Student: Which surface does this nanobody cover on its target, ribonuclease P protein component 4 from a Nitrososphaeria archaeon?

The target: MQFSMSKLDKKAVAKEIDRLFNLALSSEDEQLKRSAIRHAVALSRSVRVRIPKKYSLLICRKCFSLLSSPKSARIRVRRNRNWLIVIRCLTCGAVKRIPLKR

The starting binder, numbered sequentially along its chain: QVQLQESGGGLVQAGGSLRLSCAASGRTDGVYAMGWFRQAPGTEREFVAAILLVGGPTYYADSVKGRFTISIDKAKNTVYLQMNSLKPEDTAVYYCAAMDERSPYYDKYYWGQGTQVTVSS

Computed backbone of the complex, before any changes:
Amino acid sequence: MQFSMSKLDKKAVAKEIDRLFNLALSSEDEQLKRSAIRHAVALSRSVRVRIPKKYSLLICRKCFSLLSSPKSARIRVRRNRNWLIVIRCLTCGAVKRIPLKR
Amino acid sequence: QVQLQESGGGLVQAGGSLRLSCAASGRTDGVYAMGWFRQAPGTEREFVAAILLVGGPTYYADSVKGRFTISIDKAKNTVYLQMNSLKPEDTAVYYCAAMDERSPYYDKYYWGQGTQVTVSS
Repeated sequence: MQFSMSKLDKKAVAKEIDRLFNLALSSEDEQLKRSAIRHAVALSRSVRVRIPKKYSLLICRKCFSLLSSPKSARIRVRRNRNWLIVIRCLTCGAVKRIPLKR
Repeated sequence: QVQLQESGGGLVQAGGSLRLSCAASGRTDGVYAMGWFRQAPGTEREFVAAILLVGGPTYYADSVKGRFTISIDKAKNTVYLQMNSLKPEDTAVYYCAAMDERSPYYDKYYWGQGTQVTVSS
């Protein structure tokens, strides 16, 4: 029997994603933070449940570092057609771009 | 659904300081970020600063970096912009903005009415 995810199953996964991010944000252990974030992203991808913007803006999707401090990220704000936050992950060098409304 | 009330604008001499406040009310449970934009006469509205409500990272336009500080009091649903070392170029109407996950548009913002900041030389 092929199993498919129901709305109830996706709701449970969304709660687990929330729990994993809260764990990462409350921890001082960098290894635990990255492990929790990695797990949350894996769940999101496998079950097709979006990570809320309140969390997804905080993470490097390449190395799963938290991008919340000057030690972990270099941030620039630029102007093109729209305003743009450009975040370089200092752990792995990946660049994240967040467009802002004009 | 989200109402924003700015306060704290006014007239100040160059080199002086002001603190802007923006209180959010209504259905704020989906708000994930708040920030400030400004607009001087004859110009496009420009980004000033933003803060994510979870984790608290802050973002600043280069023109204000090091002089302005955005902060939040989560208990009051209020965002502050501490503006130091003010310059005549900072003269503008300052608008508070809030970003909400429930918006029918991906990047829909709620806006306040604006508060005037005037910096004299």

Tutor: It covers the target's helical stretch from K53 to L58, a hydrophobic strand surface including I75, V77, W83 and I85, and the basic tail ending in K101 and R102. All structures and outcomes here are computed predictions about the interface, not measurements.

Student: Would swapping the starting binder for the R102→I variant improve our hit?

Tutor: Yes, a predicted improvement, and it becomes the running best. Neither side chain at this CDR3 position holds a steady contact, but binder D107 gains a salt bridge to target K53, while binder E101 leaves target P52. Shedding positive charge may suit this basic surface.

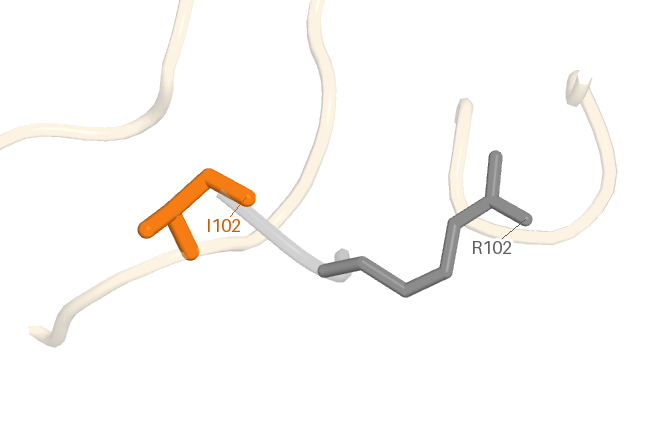
R102→I, with the old side chain gray and the new one orange; target residues, blue in close-ups, are too distant to appear here. Only one of the repeated predictions is pictured each time, with dashes for its possible hydrogen bonds; a bond that most other predictions lack is treated as absent in the text.

Student: Is Y32→A + L52→W + V54→M favourable or unfavourable for binding?

Tutor: Strongly unfavourable, as modelled. In the running best, these CDR1 and CDR2 residues together cover target K53, K54, Y55, L57 and L58. The candidate cannot be placed reliably, so its contacts are unknown and no single mutation takes the blame.

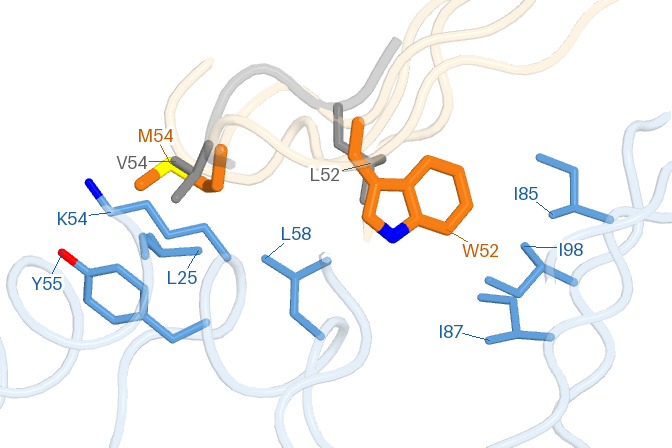
V54→M and L52→W, with target residues including K54, Y55 and L58.

Student: Does Y59→N + Y106→F + Y109→R reduce affinity?

Tutor: Yes, predicted affinity falls sharply, and no dependable binding mode emerges. Beforehand, binder Y59 lies against target I75, I85 and I87, and binder Y109 hydrogen-bonds to the backbone of target K101. A small polar asparagine probably suits those isoleucines poorly, though its effect is not isolated.

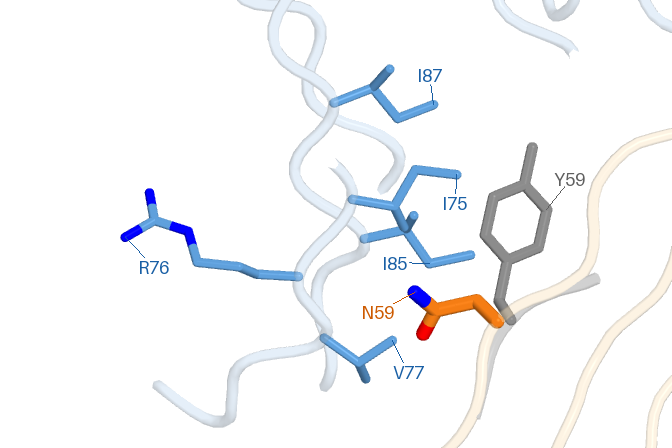
Y59→N laid onto the earlier pose, beside target I75, I85 and I87.

Student: Would D29→S + Y32→N + E101→D improve on the running best?

Tutor: No, a large computed setback, with the placement uncertain. Binder D29 only grazes target K54, but binder Y32 rests on the helix, and binder E101 bonds to target R50 and the K53 backbone. Shorter side chains may fail to reach these partners.

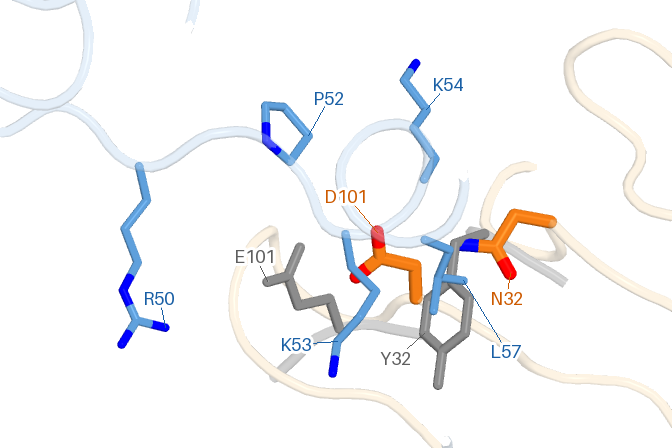
Y32→N and E101→D, with target R50, K53, K54 and L57.

Student: Is T58→L favourable or unfavourable?

Tutor: Very unfavourable in the prediction. This CDR2 threonine just brushes target I75, and leucine finds no lasting partner. The contacts do not explain so large a loss.

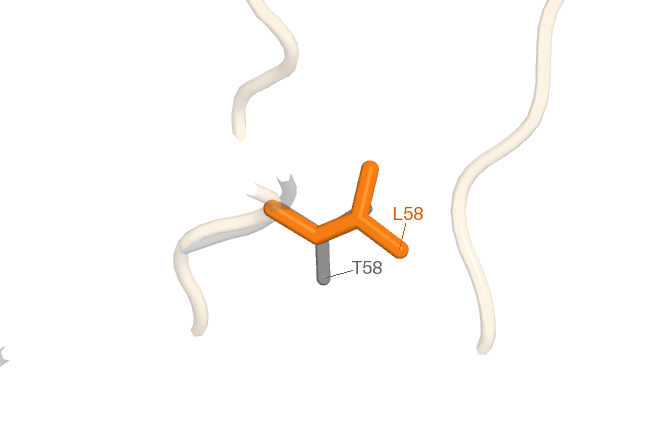
T58→L, with no target residue near enough to draw.

Student: Does K108→D weaken binding?

Tutor: Yes, expected affinity drops steeply. Neither residue at this CDR3 position steadily touches the target, so the contacts offer no reason. Evidently, making the binder more negative does not automatically help against a basic surface.

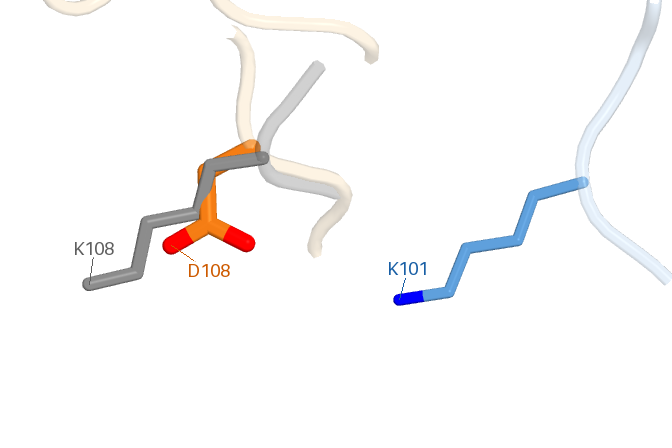
K108→D, with target K101.

Student: Would switching to Y32→E give us a better hit?

Tutor: No, a major predicted setback. The tyrosine lies against target K53, K54 and L57, whereas the glutamate candidate has no reliable placement. Lysines have long hydrocarbon stems, and this patch may need a ring against them more than an opposite charge.

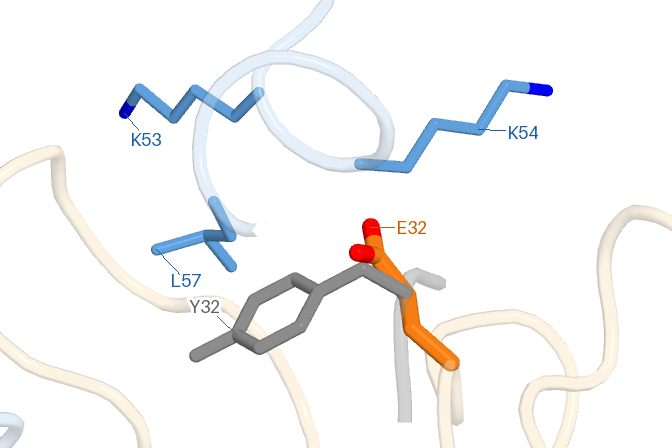
Y32→E, with target K53, K54 and L57.

Student: Is P104→A + D107→Y good or bad for binding?

Tutor: Very bad, as computed, and the new contacts cannot be trusted. Binder P104 only skims target R50, but binder D107 forms a salt bridge with target K53 and a backbone hydrogen bond to target K101. Tyrosine cannot keep the charge pair, which plausibly contributes.

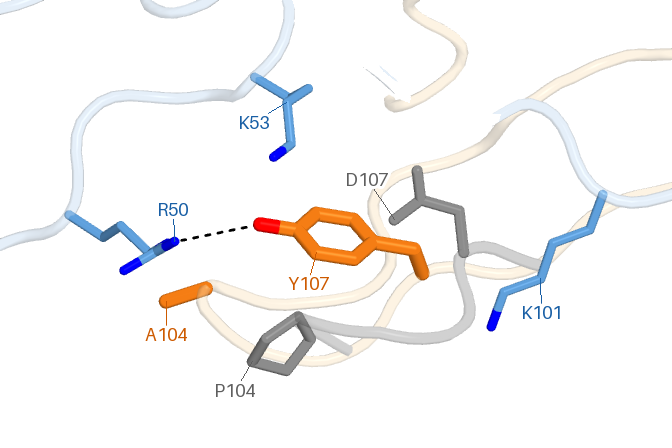
D107→Y and P104→A, with target R50, K53 and K101.

Student: Does G30→S + E101→Q lower affinity?

Tutor: No, predicted affinity rises, and both mutations join the running best. Glutamine gives up the salt bridge to target R50 but stays against target K53, hydrogen-bonded to its backbone, so the charge appears dispensable. Binder position 30 has no stable contact either way, and the credit cannot be divided.

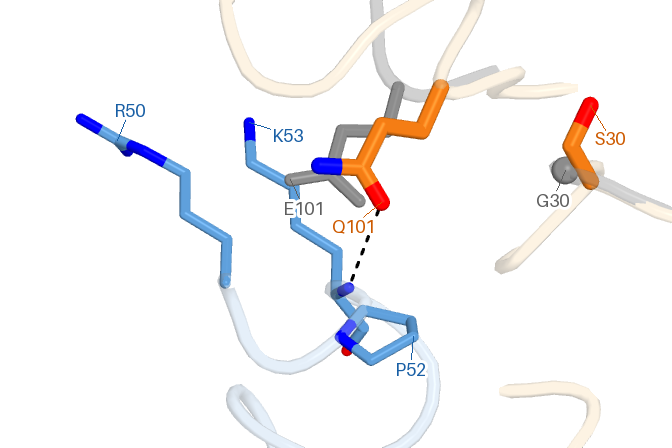
E101→Q and G30→S, with target R50, P52 and K53.

Student: Would Y32→L + T58→G + Y59→F be an upgrade?

Tutor: No, a large modelled setback, without a trustworthy binding arrangement. It replaces both the tyrosine on the target's helix and the one on its strand isoleucines. Keeping those positions hydrophobic may be insufficient, though glycine could also loosen CDR2.

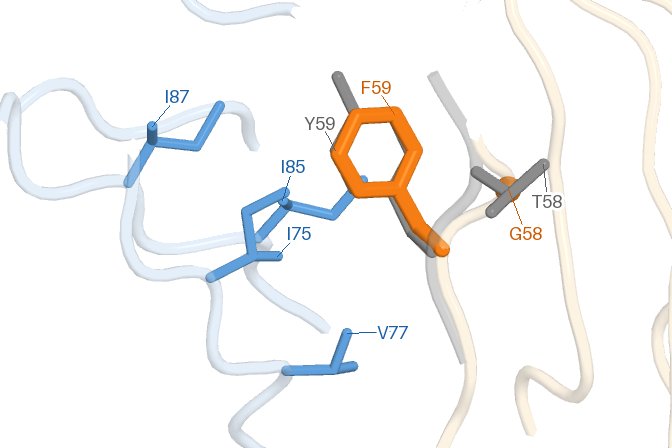
Y59→F and T58→G laid onto the earlier pose, with target I75, V77, I85 and I87.

Student: Is G55→I + Y105→I favourable or unfavourable?

Tutor: Highly unfavourable, by prediction. Binder position 55 goes from grazing target L58 to pressing against L25, L58 and S68, and binder position 105 stays on target R50. However, binder E46, Y59 and D107 lose their respective contacts with target W83, I87 and K101. Added bulk may disturb the wider fit.

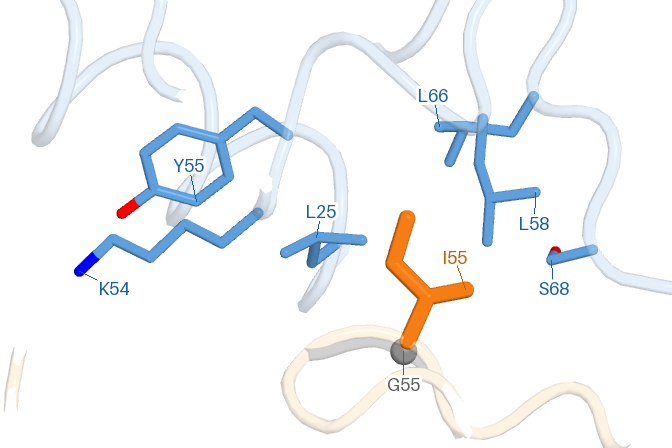
G55→I, with target residues including L25, L58 and S68.

Student: Does L52→S + P104→V + Y109→R reduce affinity?

Tutor: Yes, computed affinity decreases. Leucine rests on target L57 and L58, while serine scarcely reaches L58, and valine loses proline's contact with target R50. Arginine hydrogen-bonds to the backbone of target K101 and R102 but lacks tyrosine's packing against K101. Lost nonpolar contact may outweigh the added bond.

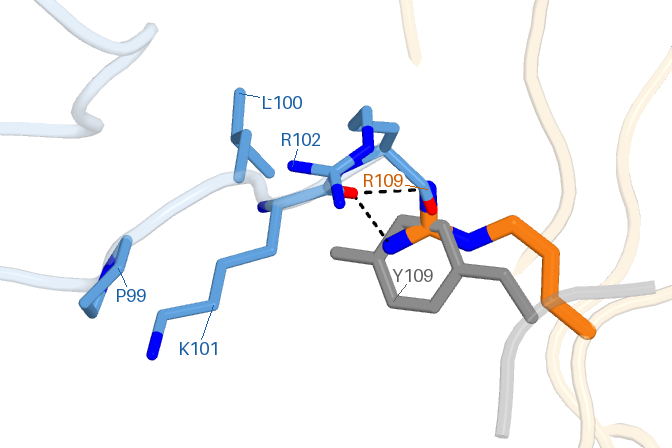
Y109→R, with target P99, L100, K101 and R102.

Student: Would Y32→F alone improve our hit?

Tutor: No, a large setback is predicted. Phenylalanine still meets target K53, K54 and L57, and binder Y105 even gains a hydrogen bond to target R50. The hydroxyl of binder Y32 seems to matter, although the contacts do not show why.

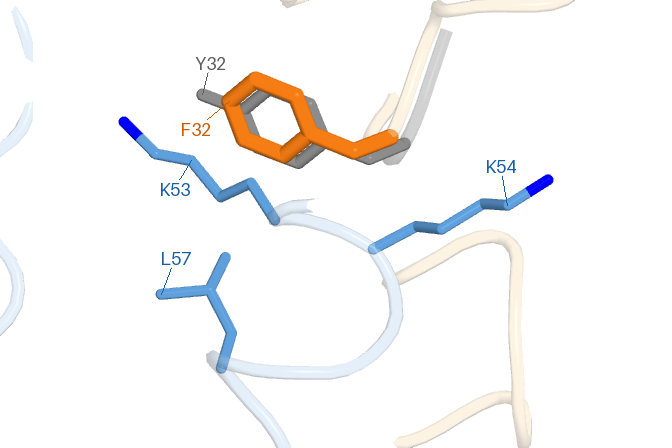
Y32→F, with target K53, K54 and L57.

Student: Does Y32→R favour or disfavour binding?

Tutor: It strongly disfavours modelled binding, leaving the placement unresolved. Arginine could repel target K53 and K54, which the tyrosine lies against. Since glutamate and phenylalanine also fare badly, the likelier shared reason is a specific need for tyrosine.

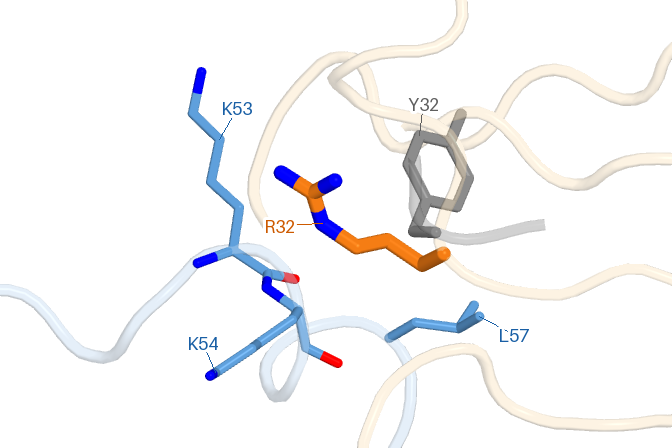
Y32→R, with target K53, K54 and L57.

Student: Does G55→A + Y106→E cost any affinity?

Tutor: No, predicted affinity seems steady, and the running best stays. Alanine's methyl group settles against target L58, which glycine only brushes, while binder position 106 has no steady partner before or after. The extra contact brings no evident net benefit.

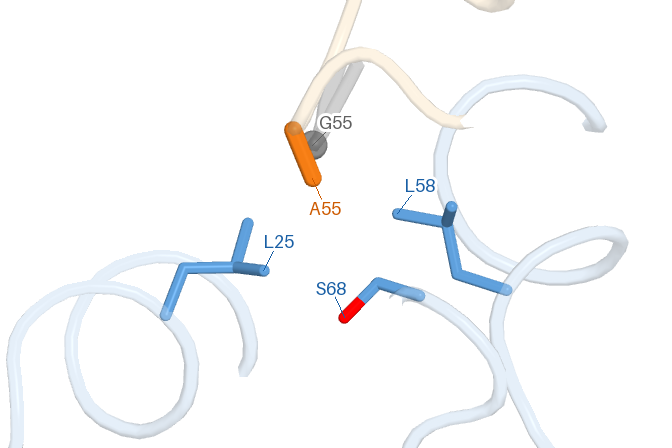
G55→A, with target L25, L58 and S68.

Student: Would swapping the running best for A33→G + G55→A + D107→E help?

Tutor: Yes, a computed improvement, and all three carry forward. Glutamate keeps the salt bridge to target K53 and the backbone hydrogen bond to target K101, and its longer chain now also lies against K101. Binder A55 lightly meets target L25, L58 and S68, while binder position 33 stays out of steady contact. Binder L52, Y59 and M99 lose contact with target L58, I87 and L100, respectively. Glutamate's reach may help, but no candidate isolates it.

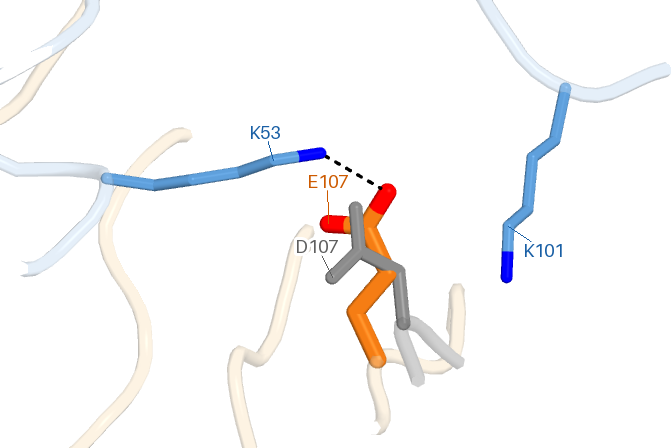
D107→E, with target K53 and K101.

Student: Is L52→P + Y59→H + Y109→F favourable or unfavourable?

Tutor: Strongly unfavourable in the model, and the binder shifts. Proline has only a glancing hold on target L57. Histidine leaves target I85 and hydrogen-bonds to the backbone of I75 and V77, while phenylalanine trades target K101 for W83 and L100. Binder Y32 also loses target L57. The new contacts apparently cannot replace the old.

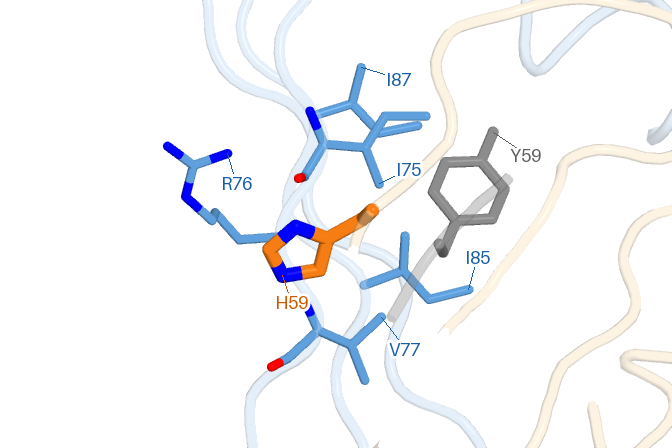
Y59→H, with target I75, R76, V77, I85 and I87.

Student: Does Y59→R reduce affinity?

Tutor: Yes, expected affinity falls greatly, with no credible placement. Tyrosine covers target I75 and I85, and a flexible, charged arginine is probably a poor substitute on that hydrophobic patch.

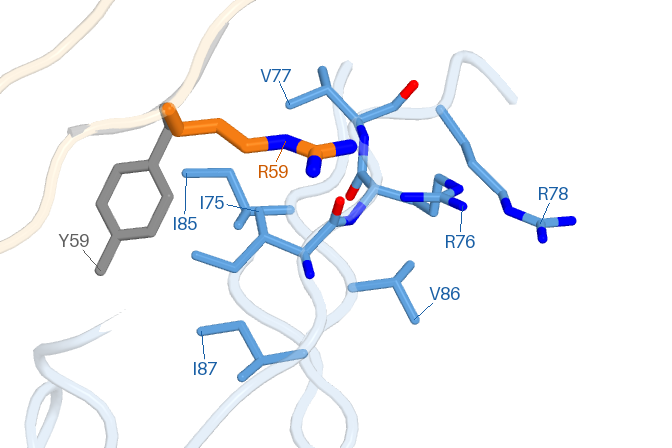
Y59→R laid onto the earlier pose, with target residues including I75, V77 and I85.

Student: Would V31→I + L53→T + Y106→E improve on the running best?

Tutor: No, it is predicted to be a lateral change and is not kept. None of these positions steadily engages the target, before or after. Elsewhere, binder V54 gains target L25 and binder E107 loses its packing against target K101, perhaps an even trade.

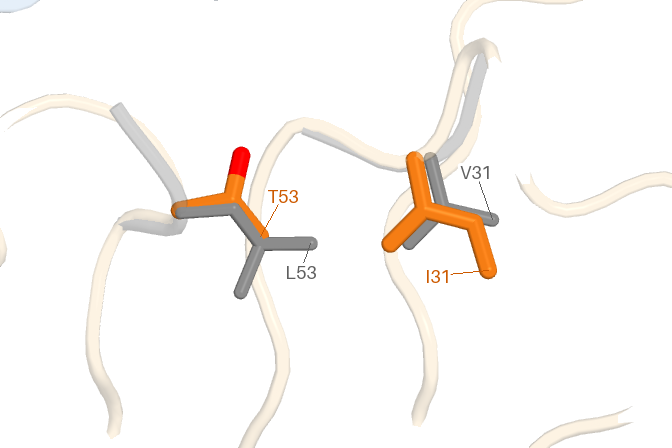
V31→I and L53→T, with no target residue near enough to draw.

Student: Which design is best overall?

Tutor: The one carrying G30→S + A33→G + G55→A + E101→Q + R102→I + D107→E. It is predicted to bind far better than the start, with a confidently modelled interface.

Its sequence: QVQLQESGGGLVQAGGSLRLSCAASGRTDSVYGMGWFRQAPGTEREFVAAILLVAGPTYYADSVKGRFTISIDKAKNTVYLQMNSLKPEDTAVYYCAAMDQISPYYEKYYWGQGTQVTVSS

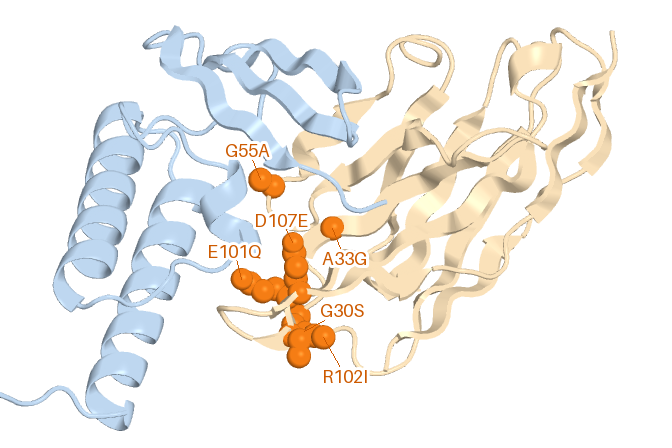
The final complex, with the target pale blue, the binder pale orange and side chains that differ from the start as orange spheres.

Student: What does this target want from a binder?

Tutor: The predictions favour tyrosine at binder position 32, against target K53, K54 and L57, and at 59, over target I75 and I85. Nonpolar binder L52 and V54 cover the helix and Y109 holds target K101, though these are only mutated in combinations. In CDR3, the favoured design pairs an acid at 107 with target K53 and has glutamine at 101 bonding to that lysine's backbone. In the framework, never varied here, E44 pairs with target R79 and R102, and F47 covers target V77, W83 and L100.

The predictions disfavour replacing binder Y32, even with phenylalanine, putting arginine at 59, and making T58→L or K108→D, despite how little those two positions touch. They also suggest caution with bulk at binder position 55 and with giving up nonpolar packing for extra hydrogen bonds.